# Side-chain swaps in a nanobody against an OmpR/PhoB-type domain

The target was an OmpR/PhoB-type domain-containing protein from Streptomycetaceae.

Target sequence: MTLYFQVLGPLEARRNAESITPQPTKIRALTALLCVKAGSVVSRDFLLDALWAEHPPRTARTALQVYISRLRKHLDVHGGFAHRLVTKPHGYVLELKPEELDLHRFELYVGQAKAAQAMGHEVEALRCWQAACALWRGPALADLRGLPIFDNLARQLDERRLNALEQRIALEVLLGHGNGIIGELYGLVAEYPLWENLHCQLMIALYRNGRVAEALQVYQKIRESLVRELGLEPGEQIRRLHGSVLARDPRLGSRYLDARAA

Starting nanobody, numbered sequentially along the chain: QVQLQESGGGLVQPGGSLRLSCAASGLIYPINVMSWYRQAPGKERELVATTFVGTGKTQYADSVKGRFTISRDNAKNTVSLQMNSLKPEDTAVYYCNLKALSRYPLYQYWGQGTQVTVSS

Modelled complex:
């Protein structure tokens, strides 16, 4: 019997393959908060502020106790997991094994990817970054956004997603896999028109695939966006890359072949 | 939450002056761009003036150059628009706009608007 929670997207809970996601909105929100902070005590005051923000009812403390009781009963009915939700003097903790939360699995893959990169094992690092990215089913906590605390938590998680995506793409391009992700890269630069690193990766992938004119157009588009939106010229890294593309610098060529030469 | 409050609108005769102010409150990310927009009845919202925090540069729509001045208060999250030599064509709702770049997304905040009416 396995318990699995997912917060890297809409909140979901599973026992084995069966969905056991709580349905009431306040119970889902409570579950998500406890999952994001799994293994740590979440204070009653934090939970009250998160669930009721600027308009707590006079009975908010009693309502929280009821929601905790309902969640504990829900976990018990769906597999005898009530003991995982532990009451502490100042709050509550949800105790999960590392494999029981997608966020913990994500953190594990990120740690493994970074360790592999530190040792120069780029193929292993790419596999780990790909696994980390694959855990995401959409924007973090997508079904719970609208409360201030969830907007902030979801933003923090989304930035970790985007950092993992940046690392995966950089390694795919470095290892000569850039041609296969050009379509994805075009979609990402359209979504994030000021993200200089992604534009660099798209320019490199285009150049290596013989699409030099498009690489130059990618640079021109981000320059126009930076000037229009921020009043800034592009940073040094992308300016140097632009110069290298114009010069047809052979060092921008097949990095995959260079990796095999060792 | 970030909230923007415009003030300083009103009724003024042609040739007159008004000073608009926009005060921001709440949790604010570092602001990169502060702008004023306006929308006349039946028209699209148009950019009037911009100040870029990083460079200090300012930009103005051609229709207001030499008459309007955008400025910001260093110690406060405030942006102002001094409007001189007002014309009936300047009649519109004026909106404050602030932009902040997080590492990846560009966040944008709008005020509720303040009415400026130029007529005899």
């Amino acid at each position: 019997m396995t318990l699995y929670f997912q917060v890297l997207g809409p909140l979901e809970a599973r026992r084995n393959a069966e969905s056991i996601t709580p349905q009431p909105t306040k119970i889902r929100a409570l579950t998500a908060l406890l999952c994001v902070k799994a293994g740590s005590v979440v204070s009653r005051d934090f939970l009250l502020d998160a669930l009721w923000a600027e308009h707590p009812p006079r009975t908010a403390r009693t309502a929280l106790q009821v929601y905790i009781s309902r969640l504990r009963k829900h976990l018990d009915v769906h597999g005898g997991f009530a003991h995982r939700l532990v009451t502490k003097p100042h709050g509550y903790v949800l105790e999960l094994k590392p494999e029981e939360l997608d966020l913990h699995r994500f953190e594990l893959y990120v740690g493994q990817a970074k360790a592999a990169q530190a040792m120069g094992h780029e193929v292993e690092a790419l596999r780990c970054w790909q696994a980390a990215c694959a855990l995401w089913r959409g924007p973090a906590l997508a079904d719970l956004r609208g409360l201030p605390i969830f907007d902030n938590l979801a933003r923090q998680l989304d930035e970790r997603r985007l950092n993992a995506l940046e690392q995966r793409i950089a390694l795919e391009v470095l290892l000569g896999h850039g041609n296969g992700i050009i379509g994805e890269l075009y979609g990402l630069v359209a979504e994030y028109p000021l993200w200089e690193n992604l534009h660099c990766q798209l320019m490199i992938a285009l150049y290596r695939n013989g699409r030099v004119a498009e690489a130059l157009q990618v640079y021109q588009k981000i320059r126009e966006s930076l000037v229009r939106e921020l009043g800034l010229e592009p940073g040094e890294q992308i300016r140097r890359l632009h110069g290298s593309v114009l010069a047809r610098d052979p060092r921008l060529g097949s990095r995959y072949l260079d990796a095999r030469a060792a | 939450q970030v909230q923007l409050q415009e003030s300083g609108g009103g009724l003024v005769q042609p040739g007159g002056s008004l000073r608009l102010s926009c005060a921001a409150s709440g949790l604010i990310y570092p602001i990169n761009v502060m702008s004023w927009y306006r929308q006349a009845p039946g028209k699209e919202r148009e950019l009037v003036a911009t100040t870029f925090v990083g460079t200090g540069k300012t930009q103005y729509a051609d229709s207001v150059k030499g008459r309007f001045t955008i400025s910001r208060d260093n110690a406060k999250n405030t942006v102002s628009l001094q409007m001189n030599s007002l014309k009936p064509e300047d009649t519109a709702v004026y909106y404050c706009n602030l932009k902040a770049l997080s590492r990846y997304p560009l966040y944008q905040y709008w005020g509720q608007g303040t009415q400026v009416t130029v007529s005899s």

Every structure and every effect on binding described here was computed, not measured.

## CDR1 and CDR2 beside target Leu230

The first mutant, p.Asn32Ile, replaced a CDR1 asparagine that grazed target Leu230. It was a poorer predicted binder than the starting design, which remained the running best. The complex could not be modelled reliably, so it was unclear why a hydrophobic side chain did not suit a site beside a leucine.

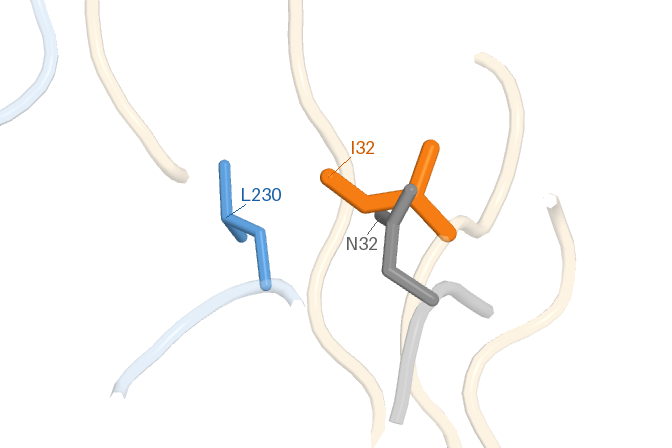
The p.Asn32Ile swap beside target Leu230, with the old side chain in gray, the new one in orange and the target in blue. Only one of the repeated predictions is pictured each time, with dashes for its possible hydrogen bonds; some don't hold up in repeat predictions, and the text doesn't count them.

In p.Thr55His/p.Arg103Leu, the CDR2 threonine had lightly contacted target Gly231 and Leu232, and the CDR3 arginine had formed a salt bridge with target Glu166. The calculation disfavored the pair and left its placement uncertain. Leucine offers a carboxylate no polar partner, a plausible cost, although the bulkier histidine may also have contributed.

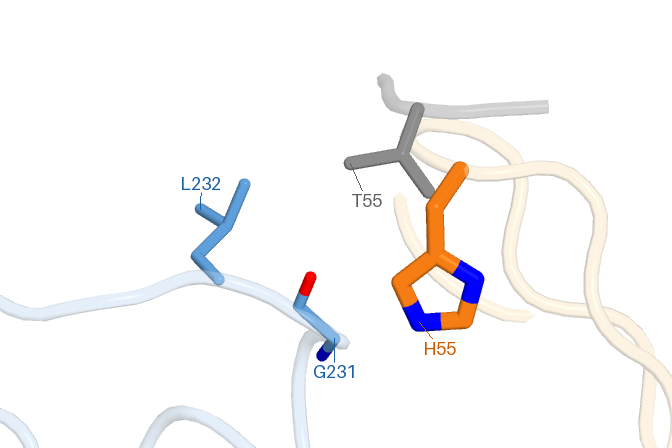
The p.Thr55His swap with target Gly231 and Leu232.

## CDR3 and its neighbors around target Leu194 and Leu230

The mutant p.Leu101Ile/p.Arg103Ser altered a CDR3 leucine resting against target Leu194 and Leu230, along with the arginine paired with target Glu166. The result was a large predicted loss, with no dependable binding geometry. Isoleucine branches closer to the backbone and serine is probably too short to reach the glutamate, so both contacts may have suffered.

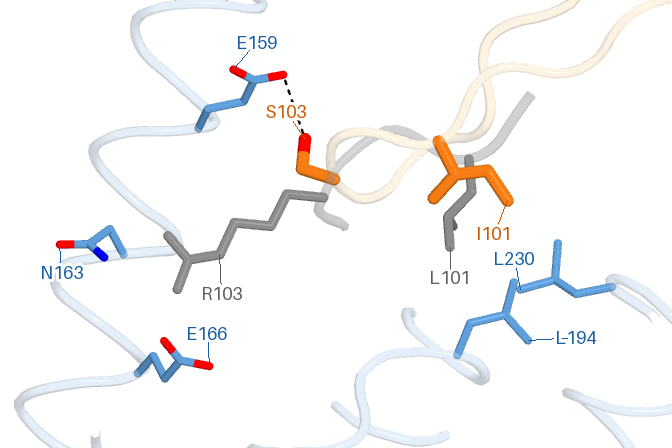
The p.Leu101Ile/p.Arg103Ser swaps with target Glu159, Asn163, Glu166, Leu194 and Leu230.

Next, p.Asn32Glu/p.Phe52Tyr/p.Leu101Ile changed three binder residues bordering target Leu230. Asn32 had brushed it, Phe52 in CDR2 had covered it and target Gly231, and Leu101 had also reached target Leu194. The combination was expected to reduce affinity and yielded no trustworthy complex. An added charge and hydroxyl may have suited this nonpolar patch poorly, but no swap could be singled out.

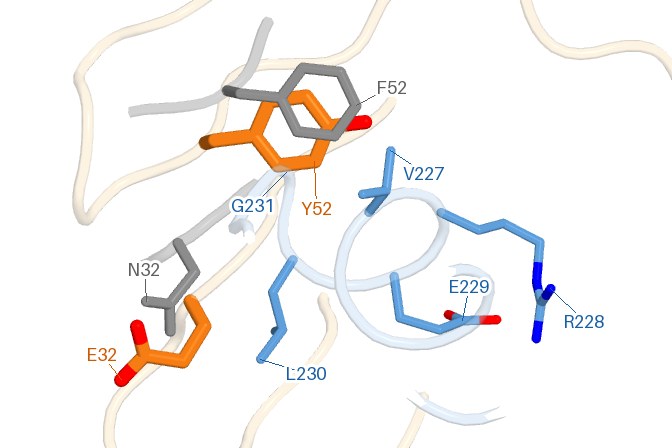
The p.Phe52Tyr and p.Asn32Glu swaps beside the target stretch from Val227 to Gly231.

The single swap p.Leu101Ser tested the binder's contact with target Leu194 and Leu230 in isolation. It gave a predicted loss and an unresolved binding mode. Position 101 probably needed a side chain long enough to cover those leucines.

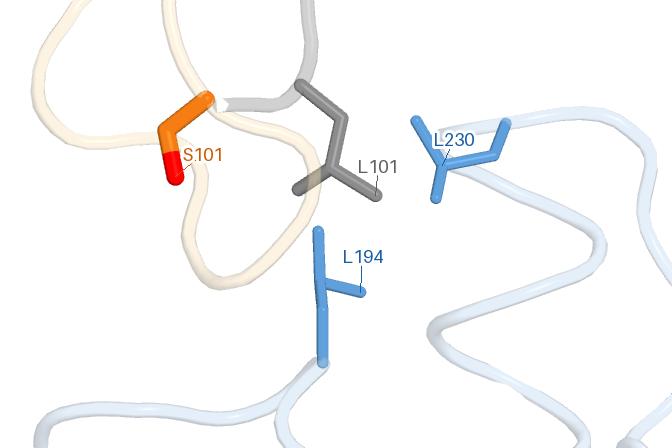
The p.Leu101Ser swap with target Leu194 and Leu230.

In p.Phe52Thr/p.Tyr104Ser/p.Leu106Gly, three large binder side chains were shortened. Phe52 had lain against target Leu230 and Gly231, Tyr104 in CDR3 against target Glu159, Leu162 and Trp195, and Leu106 against target Leu194. This mutant was a poorer predicted binder and could not be placed with confidence. Removing so much nonpolar surface at once was the likely cause.

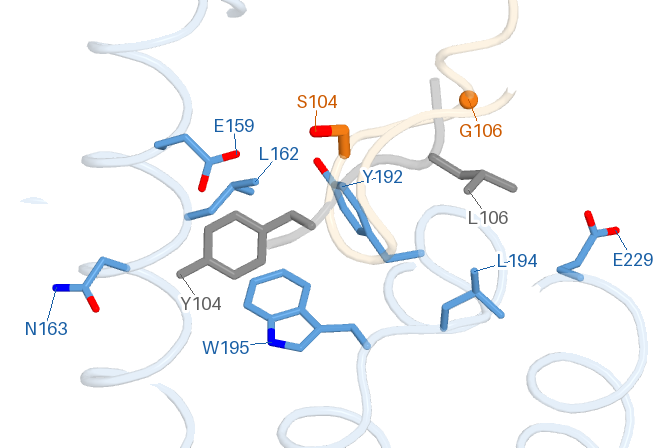
The p.Tyr104Ser and p.Leu106Gly swaps with target residues including Glu159, Leu162, Leu194 and Trp195.

The mutant p.Val33Met/p.Thr55Gln/p.Tyr107Gln involved all three binder loops. Val33 had contacted target Leu230, Thr55 had skimmed target Gly231 and Leu232, and Tyr107 had leaned on target Arg155. It was disfavored by the calculation, so the starting design was still the running best. Without a reliable model, crowding by the longer side chains at 33 and 55 was only a conjecture.

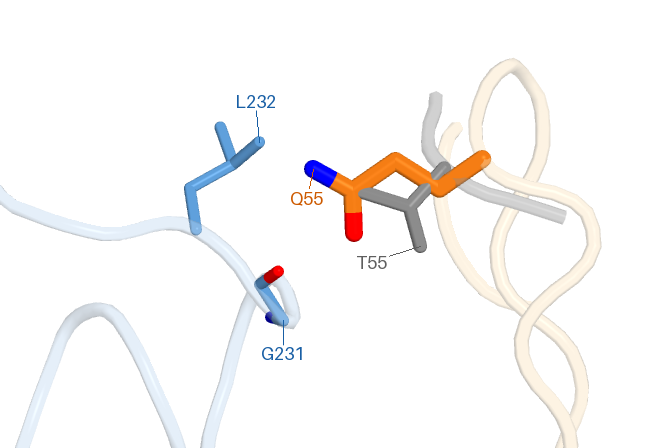
The p.Thr55Gln swap near target Gly231 and Leu232, with the mutant laid onto the earlier design's pose.

The pair p.Leu101Lys/p.Arg103Gln again replaced the binder leucine on target Leu194 and Leu230 and the arginine bridging to target Glu166. It produced a predicted gain and became the running best. Lys101 kept both leucine contacts, added target Leu226 and donated a hydrogen bond to the Leu194 backbone, while Gln103 hydrogen-bonded to Glu166. Lysine's long aliphatic stem apparently served as leucine had, with a polar tip that isoleucine lacks and a reach that serine lacks. Neither swap was tested alone.

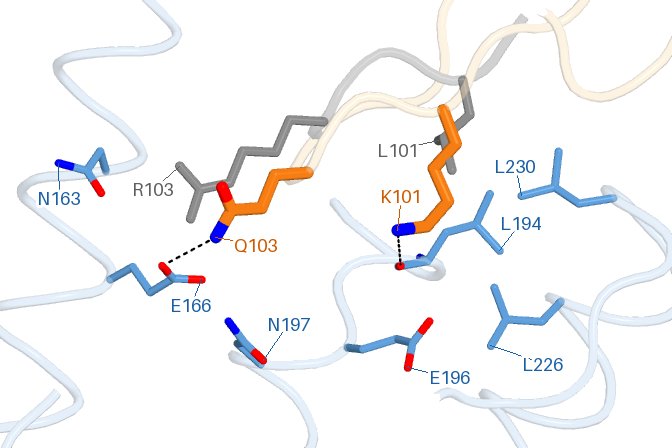
The p.Leu101Lys/p.Arg103Gln swaps with target residues including Glu166, Leu194, Glu196, Leu226 and Leu230.

## The loops along target Arg155 to Glu166

On this new background came p.Tyr29Phe/p.Tyr104Asn/p.Leu106Thr. Tyr29 in CDR1 had hydrogen-bonded to target Glu159, and Leu106 had rested on target Leu194. Binder Tyr104 had contacted target Leu162, Asn163 and Trp195, with a hydrogen bond to Asn163. A large predicted loss followed, and no convincing complex emerged. Both mutants lacking the ring at 104 had now fared poorly, suggesting that it mattered, though each carried other swaps.

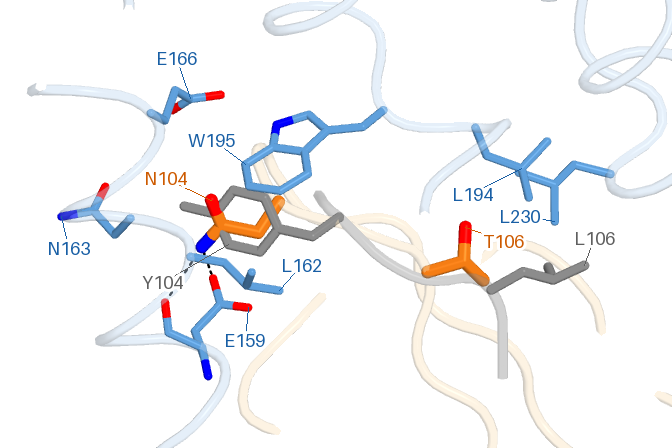
The p.Tyr104Asn and p.Leu106Thr swaps with target residues including Leu162, Asn163, Leu194 and Trp195.

The swap p.Pro105Tyr replaced a CDR3 proline that had only fleeting contact with target Glu159 and Leu162. It was expected to enhance affinity and was carried forward into the running best. The new ring lay against Tyr192 in a target loop. It probably reached surface that proline had left uncovered, although freeing the backbone from proline's constraint may also have helped.

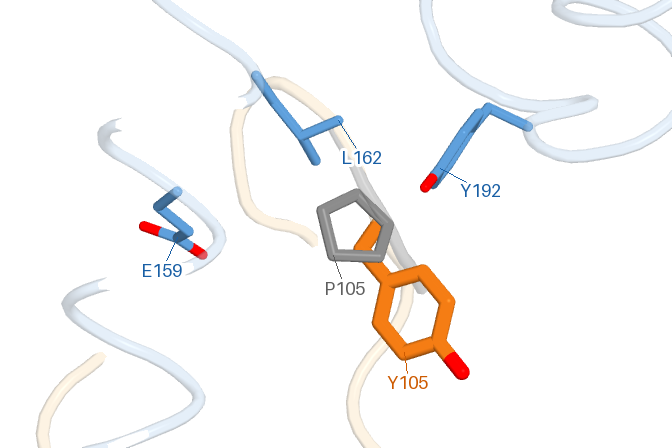
The p.Pro105Tyr swap with target Glu159, Leu162 and Tyr192.

The mutant p.Thr58Pro/p.Gln103Arg combined a CDR2 position lacking any persistent target contact with a glutamine that now only grazed target Glu166 and Trp195. Predicted binding was essentially unchanged, and neither swap was kept. Pro58 made no lasting contact either, while Arg103 restored the Glu166 salt bridge. Binder Tyr105 gained contact with target Leu162, and binder Leu106 with target Leu230. Arginine and glutamine therefore seemed similarly acceptable at 103, unless the proline masked a difference.

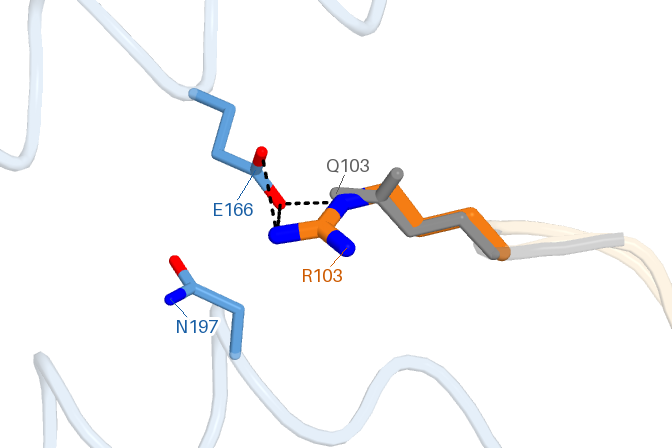
The p.Gln103Arg swap with target Glu166 and Asn197.

## The far end of CDR3 and its surroundings

In p.Leu106Ser, the outgoing binder leucine had contacted target Leu194 and Glu229. The calculation was indifferent to the swap, and the running best stood. Ser106 retained only a faint contact with Leu194, while binder Tyr105 settled against target Leu162. Leu106 was apparently dispensable here, which pointed toward the accompanying swaps in the earlier mutants that shortened it.

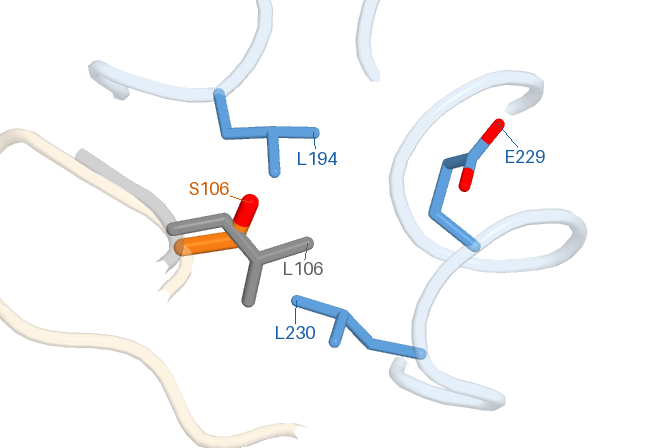
The p.Leu106Ser swap with target Leu194, Glu229 and Leu230.

The mutant p.Val33Ala/p.Gln103Arg/p.Tyr107Asp changed the valine on target Leu230 and the glutamine skimming target Glu166 and Trp195. It also replaced the tyrosine that lay against target Arg155 and hydrogen-bonded to target Glu159. It was a better predicted binder, and all three swaps entered the running best.

Asp107 formed a salt bridge with target Arg155 and Arg103 formed one with target Glu166, while Ala33 only brushed target Glu229 and Leu230. Elsewhere, binder Lys101 paired with target Glu196, and binder Tyr105 met target Arg155 and Leu162. Binder Tyr29 lost its hydrogen bond to target Glu159, and binder Tyr104 parted from target Asn163. Better charge matching was a likely explanation, since aspartate complements arginine as the glutamine tried earlier at 107 could not, but no swap was isolated.

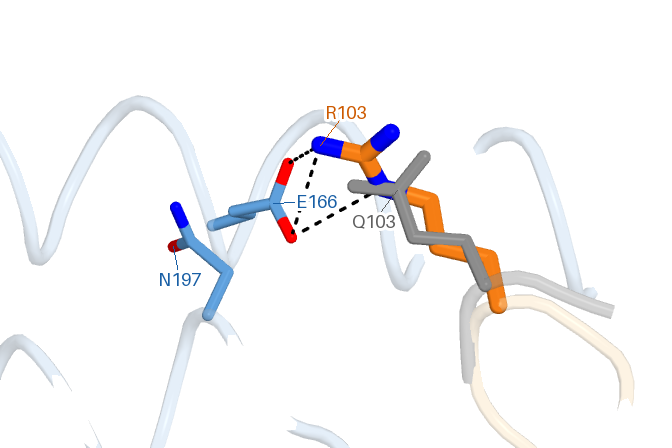
The p.Gln103Arg swap with target Glu166 and Asn197.

The swap p.Leu106Ser was then made on this background, where the leucine touched target Leu194 and Leu230. Predicted binding stayed about level, and the leucine was retained. Ser106 made only marginal contact with the two target leucines, while binder Tyr105 gained a hydrogen bond to target Glu159. Either the leucine contributed little or its neighbor compensated for its removal.

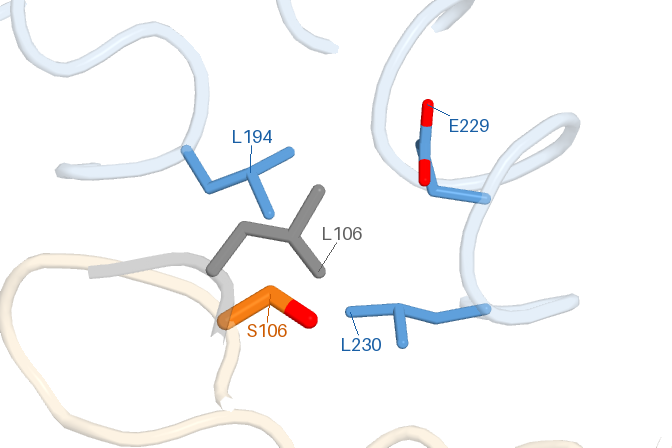
The p.Leu106Ser swap with target Leu194, Glu229 and Leu230.

## The whole interface

The best design overall was p.Val33Ala/p.Leu101Lys/p.Pro105Tyr/p.Tyr107Asp, with position 103 back at its original arginine. It was a far better predicted binder than the starting design, and its interface was modelled with confidence.

Final sequence: QVQLQESGGGLVQPGGSLRLSCAASGLIYPINAMSWYRQAPGKERELVATTFVGTGKTQYADSVKGRFTISRDNAKNTVSLQMNSLKPEDTAVYYCNLKAKSRYYLDQYWGQGTQVTVSS

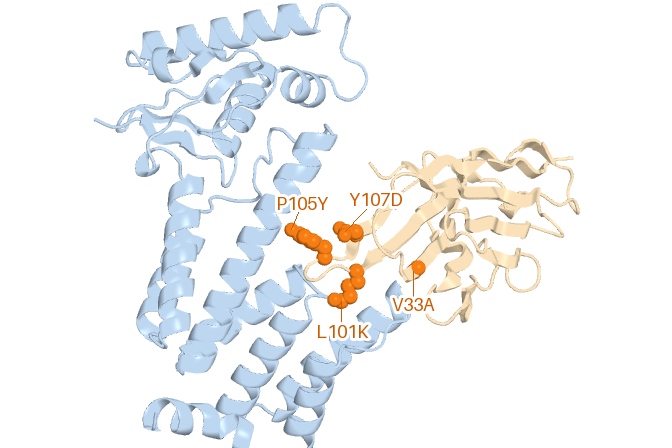
The final complex, with the target in pale blue, the binder in pale orange and side chains differing from the start as orange spheres.

The predictions favored a binder that covered the target's nonpolar patches and matched the charges around them, mainly through CDR3. Position 101 suited a long side chain with a positive tip, spanning target Leu194, Leu226 and Leu230 and reaching Glu196. Binder Asn32 and Phe52 also covered Leu230. Aromatic rings were preferred at 104, against target Leu162 and Trp195, and at 105, against target Tyr192. The final salt bridges also included binder Lys99 with target Glu229 (never varied), Arg103 with target Glu166, and Asp107 with target Arg155. Glutamine was tolerated at 103, as were alanine at 33 and serine at 106.

The calculations argued most directly against isoleucine at 32 and serine at 101. On the weaker evidence of combined swaps, they also disfavored isoleucine at 101, leucine or serine at 103, replacing Phe52, enlarging Thr55 and removing the ring at 104.